The target is methylated-DNA--protein-cysteine methyltransferase from Desulfovibrionaceae.

Target sequence: MNTDTFVTEHLCAGRLRLTLNWANGQLAETGIAWADDNAPPPSASEKTGPRTSHGHAVQDALRQYAAGRHADWPDLPLALEDCTPFTRRVLELLRTVPAGSTVTYGQLAAMAGRPGAARGVGQIMRRNRWPLLVPCHRVVGGNGKMTGFSGTGGIPLKEYLLRLEGALPAKD

Starting minibinder: SNGPLSQRFRALQPRFIQLSEALRDVDDPEARRLIKLLLSFGRRRLTMAERVRRMEEVVRRLEAIVARQ

Modelled complex:
């Protein structure tokens, strides 16, 4: 049995690329980006696509998600124990916020037991190691203002994800 | 389409967090299952009314477990 393993999976569906970085059976981080944004094309020696059983389930869910449908995201072993207690609370509460809904930074802070800690929640969102799977894009400013996003595509990608989820109206 | 998370659902969250922290080190398989279930709500296909109803039930069951400690 291998004792130290690192696996990277690059999953694409529609306009989205989701990267899973595994370390010793736990999901150490994810990355969400535009699939068509300066990514090199797959070469004959380099493949995209799932490489693990978790990756296969995530690929299926991503395909559903990118099509604007309900996605059957699997339960994944996230390395949340490395977080401070407040960070863990905020991220766990965020996992309860469904697609199609949003919360404000202040609301999430109050839910986590620290009303007034909206700035601290903002820092947690910017440092979220698992964008998309821990849905920091669903956290918005007080009047729906878009701020901070840990995904590579910034605010435009955040807005796109919210539109896919039905939390913002479709463009045109 | 949807928008802001329901105020009723949000109001349950501080109690959930208190309960989950009180039970973190308790060796109770039902408590662990209930907390895991609640953390899965964001990815489940439910109406907001169903989410509120299920959150209320999970909170009540967690309260009963804490009371038995």
């Amino acid at each position: 049995m291998n004792t130290d393993t690192f696996v990277t999976e690059h999953l694409c569906a529609g306009r989205l690329r989701l990267t899973l970085n595994w370390a010793n059976g736990q999901l150490a981080e994810t990355g969400i980006a535009w699939a068509d944004d300066n990514a090199p094309p797959p070469s004959a020696s380099e493949k995209t696509g799932p490489r693990t059983s978790h990756g296969h389930a995530v690929q299926d869910a991503l395909r559903q998600y990118a099509a604007g449908r309900h996605a059957d995201w699997p339960d994944l072993p996230l390395a949340l124990e490395d977080c401070t207690p407040f960070t863990r609370r905020v991220l766990e509460l965020l996992r309860t916020v469904p697609a199609g809904s949003t919360v404000t930074y202040g609301q999430l802070a109050a839910m986590a037991g620290r009303p007034g800690a909206a700035r601290g929640v903002g820092q947690i969102m910017r440092r979220n190691r698992w964008p998309l799977l821990v849905p920091c894009h669903r956290v918005v400013g007080g009047n729906g203002k878009m701020t901070g996003f840990s995904g590579t595509g910034g605010i435009p990608l955040k807005e796109y994800l919210l539109r896919l989820e039905g939390a913002l109206p479709a463009k045109d | 389409s949807n928008g802001p998370l329901s105020q009723r659902f949000r109001a349950l969250q501080p109690r959930f967090i208190q309960l989950s922290e009180a039970l973190r080190d308790v060796d109770d398989p039902e408590a662990r299952r209930l907390i895991k279930l609640l953390l899965s709500f964001g990815r489940r296909r439910l109406t907001m009314a169903e989410r509120v109803r299920r959150m209320e039930e999970v909170v009540r069951r967690l309260e009963a477990i804490v009371a038995r400690q």

All structures and binding changes here come from a model's predictions for each variant, not from measurements.

## Variant 1: I17Y

I17Y, in the binder's first helix, scores far below the starting design, which remains the parent. The original isoleucine rests against the target's R89 and L93, where a compact hydrocarbon side chain suits both the leucine and the nonpolar stem of the arginine. With tyrosine, the binder cannot be placed reliably, so there are no new contacts to read. The ring may be too bulky for this spot.

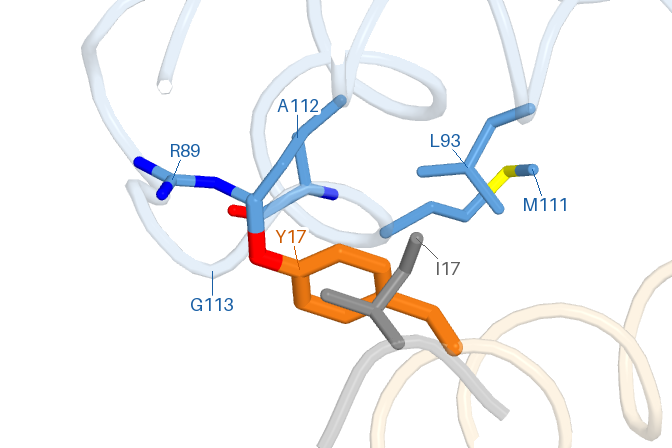
I17Y, with the old side chain in gray, the new one in orange, and target residues R89, L93, M111, A112 and G113 in blue. Dashes in these pictures mark polar contacts in a single prediction; the description keeps to bonds found in a majority of the models.

## Variant 2: L5T

The helix 1 swap L5T is predicted to weaken binding. L5 lies against target P98 and S101 and makes a backbone hydrogen bond with T102, whereas threonine holds no lasting contact. Binder F9 picks up target V97 and binder M48 picks up P98, but these apparently do not compensate for the shorter, more polar side chain. The parent keeps L5.

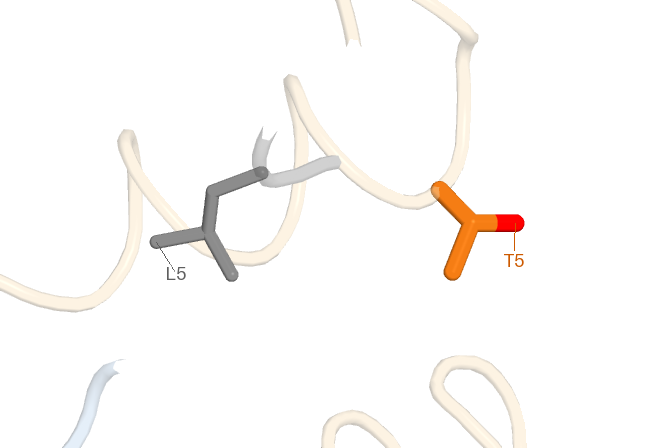
L5T, with the old binder laid onto the new pose and no target residue close enough to draw.

## Variant 3: K36M

With K36M in helix 2, predicted binding weakens sharply, and the swap is dropped. The lysine forms a salt bridge with target D75. Methionine offers similar length without the charge, and this variant has no dependable pose. The likely reading is that the charge pair helps hold helix 2 in place.

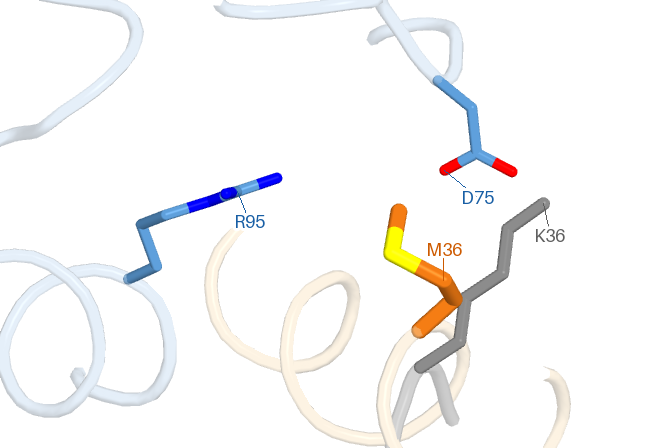
K36M beside target D75 and R95.

## Variant 4: R10S

R10S scores below the parent. From helix 1, the long arginine side chain lies along target Q107 and M111. Serine is probably too short to cover that surface, although the variant's placement is too uncertain to show what it does instead. R10 stays.

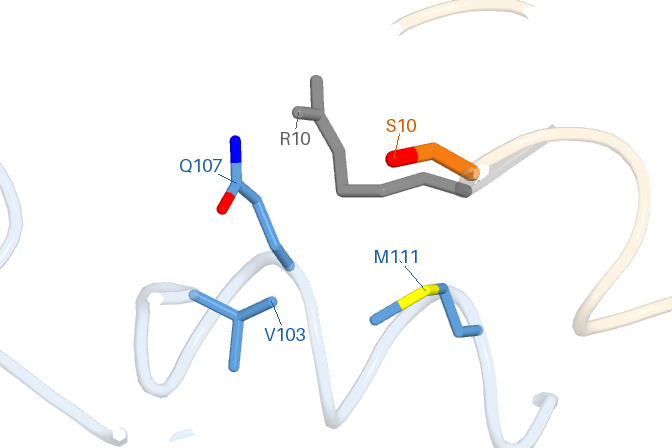
R10S with target V103, Q107 and M111.

## Variant 5: R43A

R43A, in helix 2, scores about level with the parent and is not carried forward. The arginine looks busy: it touches target W73 and D75, hydrogen bonds to the W73 backbone and forms a salt bridge with D75. Alanine retains only the packing against W73, while binder R24 gains contact with target R88. One possible reason for the tolerance is that binder K36 is still available to pair with D75.

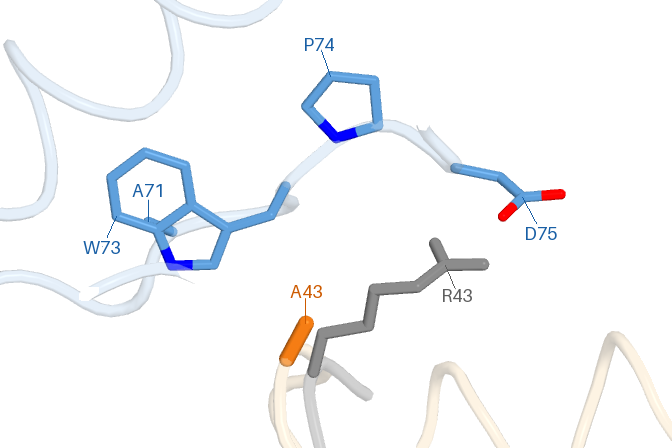
R43A near target A71, W73, P74 and D75.

## Variant 6: R51M

In helix 3, R51M is predicted to weaken binding greatly, so the parent stands. R51 sits against target P98. Methionine might seem a natural partner for a proline ring, yet the model finds no trustworthy arrangement of the complex. The original contact does not explain a loss this large.

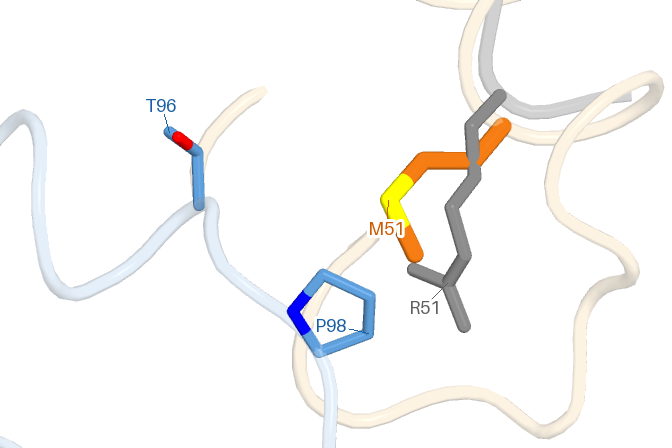
R51M laid onto the earlier design's pose, with target T96 and P98.

## Variant 7: S1N

S1N probably scores below the parent and is left out. The serine at the binder's N terminus has no persistent contact with the target, and asparagine only grazes target T102. So small a change at the interface offers no clear cause.

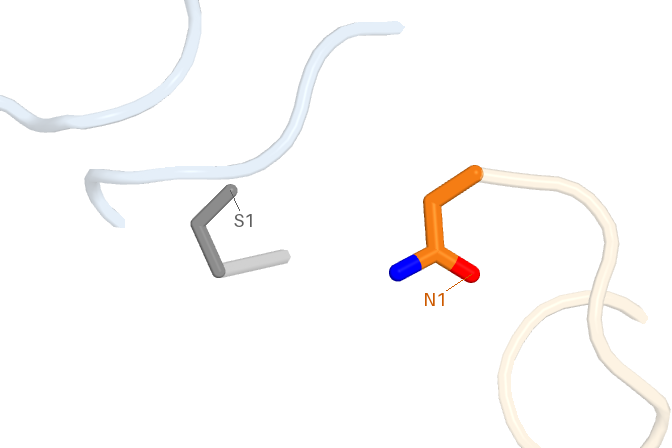
S1N, with the old binder overlaid on the new pose and no target residue within drawing range.

## Variant 8: I17Q

I17Q lands far below the parent, and isoleucine stays. The packing against target R89 and L93 gives way to a complex that cannot be modelled with confidence. Glutamine is smaller than tyrosine, so bulk alone seems unlikely to explain both losses. Each brings a polar group and a different shape to a contact that appears to favor a snug hydrocarbon.

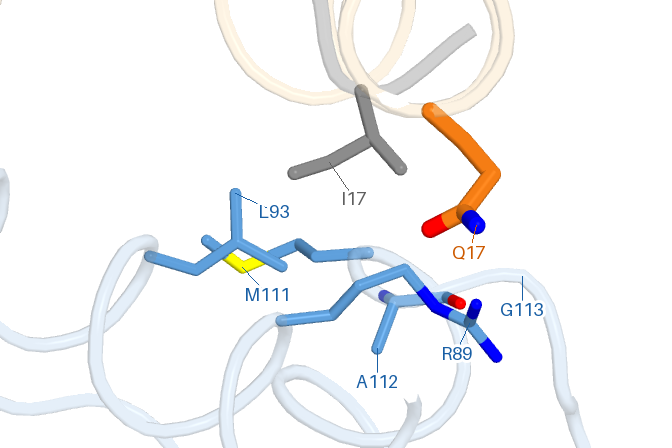
I17Q laid onto the earlier design's pose, with target R89, L93, M111, A112 and G113.

## Variant 9: N2R

N2R, in the N-terminal loop, scores above the parent and takes its place. Both asparagine and arginine merely brush target G100, G166 and A167. The gains appear elsewhere: binder G3 adds a backbone hydrogen bond to target S101, binder F16 meets target L93, and binder L39 meets target R95. Any benefit therefore looks indirect, perhaps a small shift in how the binder sits.

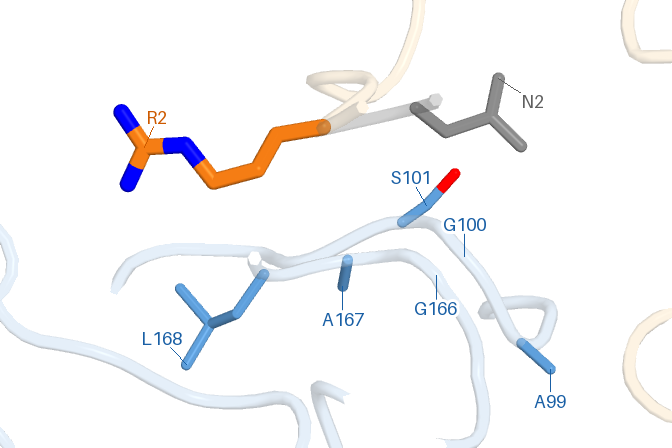
N2R among target A99, G100, S101, G166, A167 and L168.

## Variant 10: L38A

L38A is predicted to strengthen binding greatly, making N2R + L38A the parent. This helix 2 position has only a glancing contact with target T96, before and after. Around it, binder F16 gains packing against T96, binder I17 reaches target E92, and binder R43 forms a backbone-to-backbone hydrogen bond with target W73.

The binder's N-terminal end loosens, with G3 losing its bond to target S101 and L5 coming away from target V97 and S101. Trimming the leucine may let the helices settle more favorably on the target, enough to outweigh those losses.

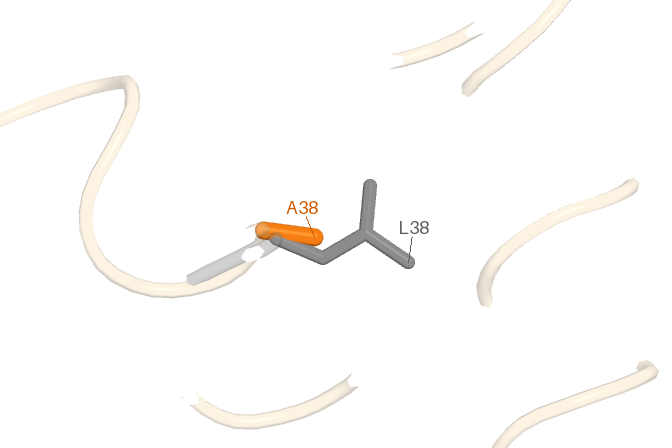
L38A, with no target residue near enough to be shown.

## Variant 11: I17L

The conservative swap I17L scores below the new parent and is not kept. Isoleucine contacts target R89, E92 and L93; leucine keeps R89 and L93 but trades E92 for A112. One helical turn away, binder E21 loses its salt bridge with R89 and ends up near the negatively charged E92. Since the two side chains match in size, their different branching may be what disturbs the neighboring charge pair.

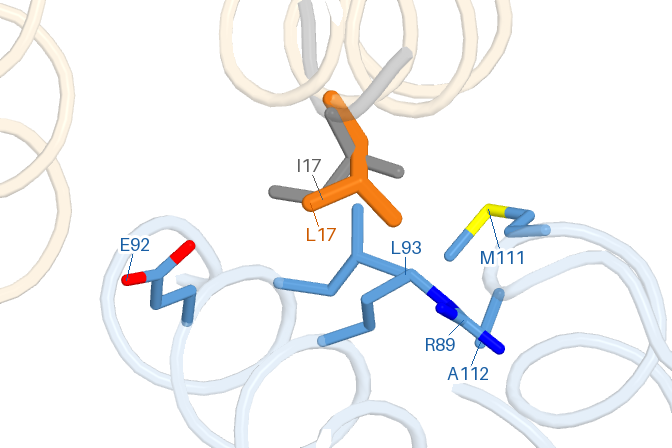
I17L with target R89, E92, L93, M111 and A112.

## Variant 12: R2N

Restoring asparagine with R2N leaves predicted binding essentially unchanged. In this background, neither residue stays in contact with the target. The parent keeps R2, but its earlier advantage is no longer evident with A38 present. The value of a swap can depend on the rest of the sequence.

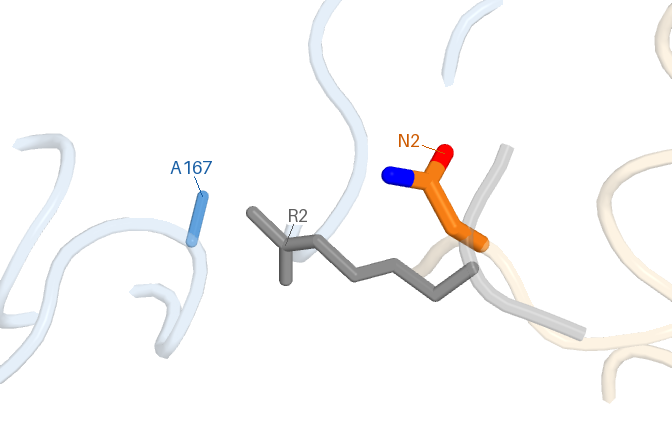
R2N near target A167.

## Variant 13: P14A

P14A scores on a par with the parent. Proline and alanine both rest against target M111 from helix 1. Elsewhere, binder F9 and F16 lose contact with target T96, and the backbone-to-backbone bond between binder R43 and target W73 disappears. Alanine generally suits a helix better than proline, which might offset those losses. P14 is retained.

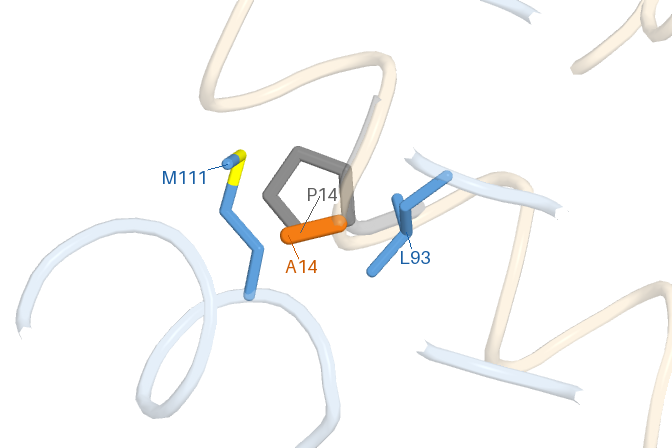
P14A beside target L93 and M111.

## Variant 14: R51A

Predicted binding strengthens with R51A, and the parent becomes N2R + L38A + R51A. Where arginine leans on target P98, alanine hardly reaches it. Meanwhile, binder R10 gains packing against target Q107, and binder F41 against target T96.

A positive charge is evidently not required here, even though methionine fares so badly in the starting design. A small side chain may leave room for neighbors to approach the target in a way that a long nonpolar one does not, though the two swaps have different parents.

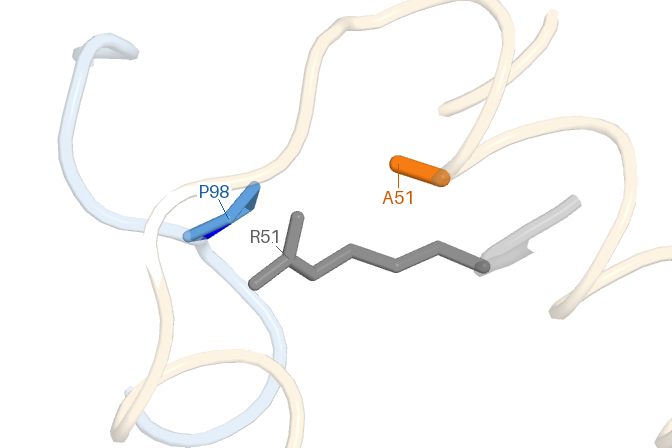
R51A next to target P98.

## Variant 15: L46I

L46I, in the loop between helices 2 and 3, makes no appreciable difference to predicted binding, so L46 stays. Both side chains lie against target P98. This loop contact seems less sensitive to branching than position 17, where exchanging the same two amino acids matters.

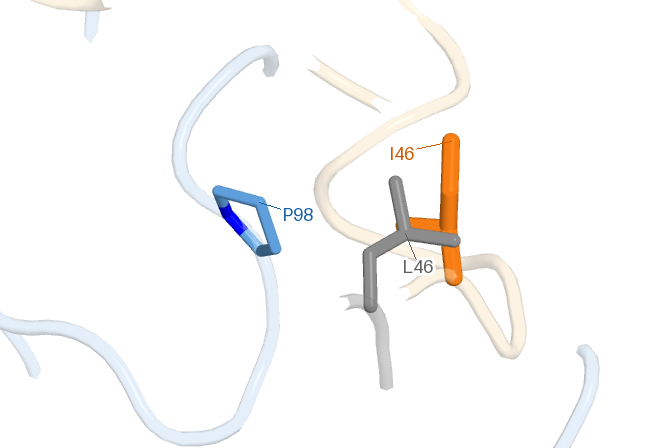
L46I alongside target P98.

## Variant 16: I17W

I17W scores far below the parent and is discarded. Tryptophan still touches target R89 and L93 but loses E92, and the changes spread. Binder R10 moves from target Q107 to V103, binder R24 sits near the like charge of R89 instead of R88, and binder M48 meets target S101. The salt bridge between binder K36 and target D75 also breaks. The large ring plausibly pushes the binder out of register.

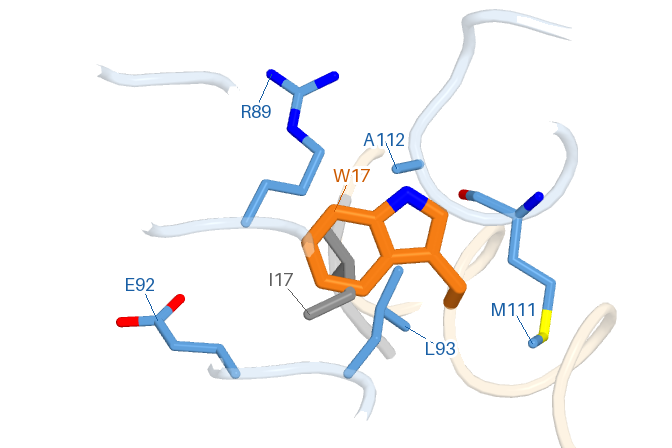
I17W with target R89, E92, L93, M111 and A112.

## Variant 17: R10Q

With R10Q, the design scores about the same as the parent, which keeps R10. Arginine's packing against target Q107 and M111 is replaced by hydrogen bonds from glutamine to Q107 and the backbone of target T102. Taken with the loss for serine in the starting design, this suggests that reach matters more here than charge.

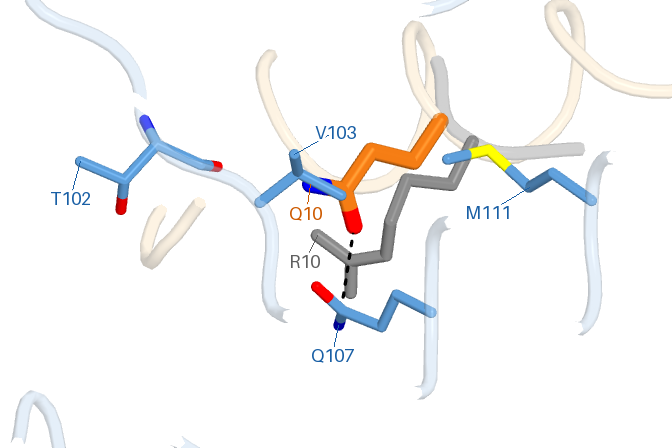
R10Q with target T102, V103, Q107 and M111.

## What this target wants from a binder

The best design in the series is N2R + L38A + R51A, which scores far above the start and has a confidently predicted interface.

Final sequence: SRGPLSQRFRALQPRFIQLSEALRDVDDPEARRLIKLALSFGRRRLTMAEAVRRMEEVVRRLEAIVARQ

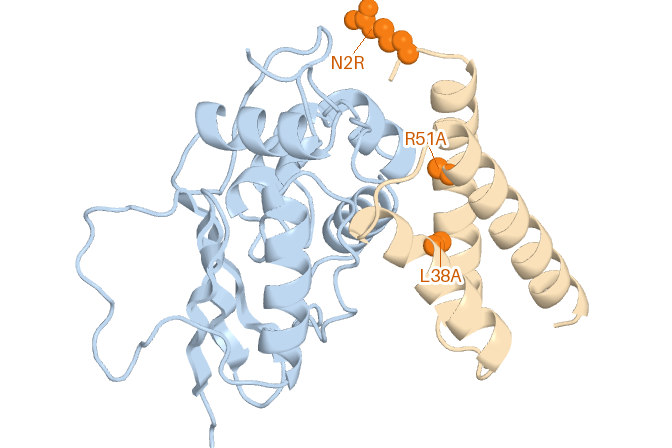
The whole final complex, with the target in pale blue, the binder in pale orange and the side chains that differ from the start as orange spheres.

The predictions favor a closely fitted helix 1 across the target's R89, E92, L93, T96 and M111. Binder position 17 is especially selective, preferring isoleucine to every alternative tried, while nearby E21 pairs with target R89. Position 10 appears to need a side chain long enough to reach target Q107, and either arginine or glutamine serves. Position 14 accepts proline or alanine against target M111.

On helix 2, the predictions favor lysine at 36 opposite target D75, whereas the salt bridge from binder R43 is dispensable in the starting design. Position 46 takes leucine or isoleucine against target P98. In the final model, binder F9, F16, F41 and M55 gather around target T96, Q13 hydrogen bonds to it, and the backbones of binder G42 and R44 bond to target R95 and A99. No swap tests those binder positions directly.

At binder positions 38 and 51, the predictions favor alanine, probably because it lets other residues sit better. They argue against an aromatic, polar or differently branched residue at 17 and, as tested in the starting design, against removing the charge at 36, serine at 10, threonine at 5 and methionine at 51.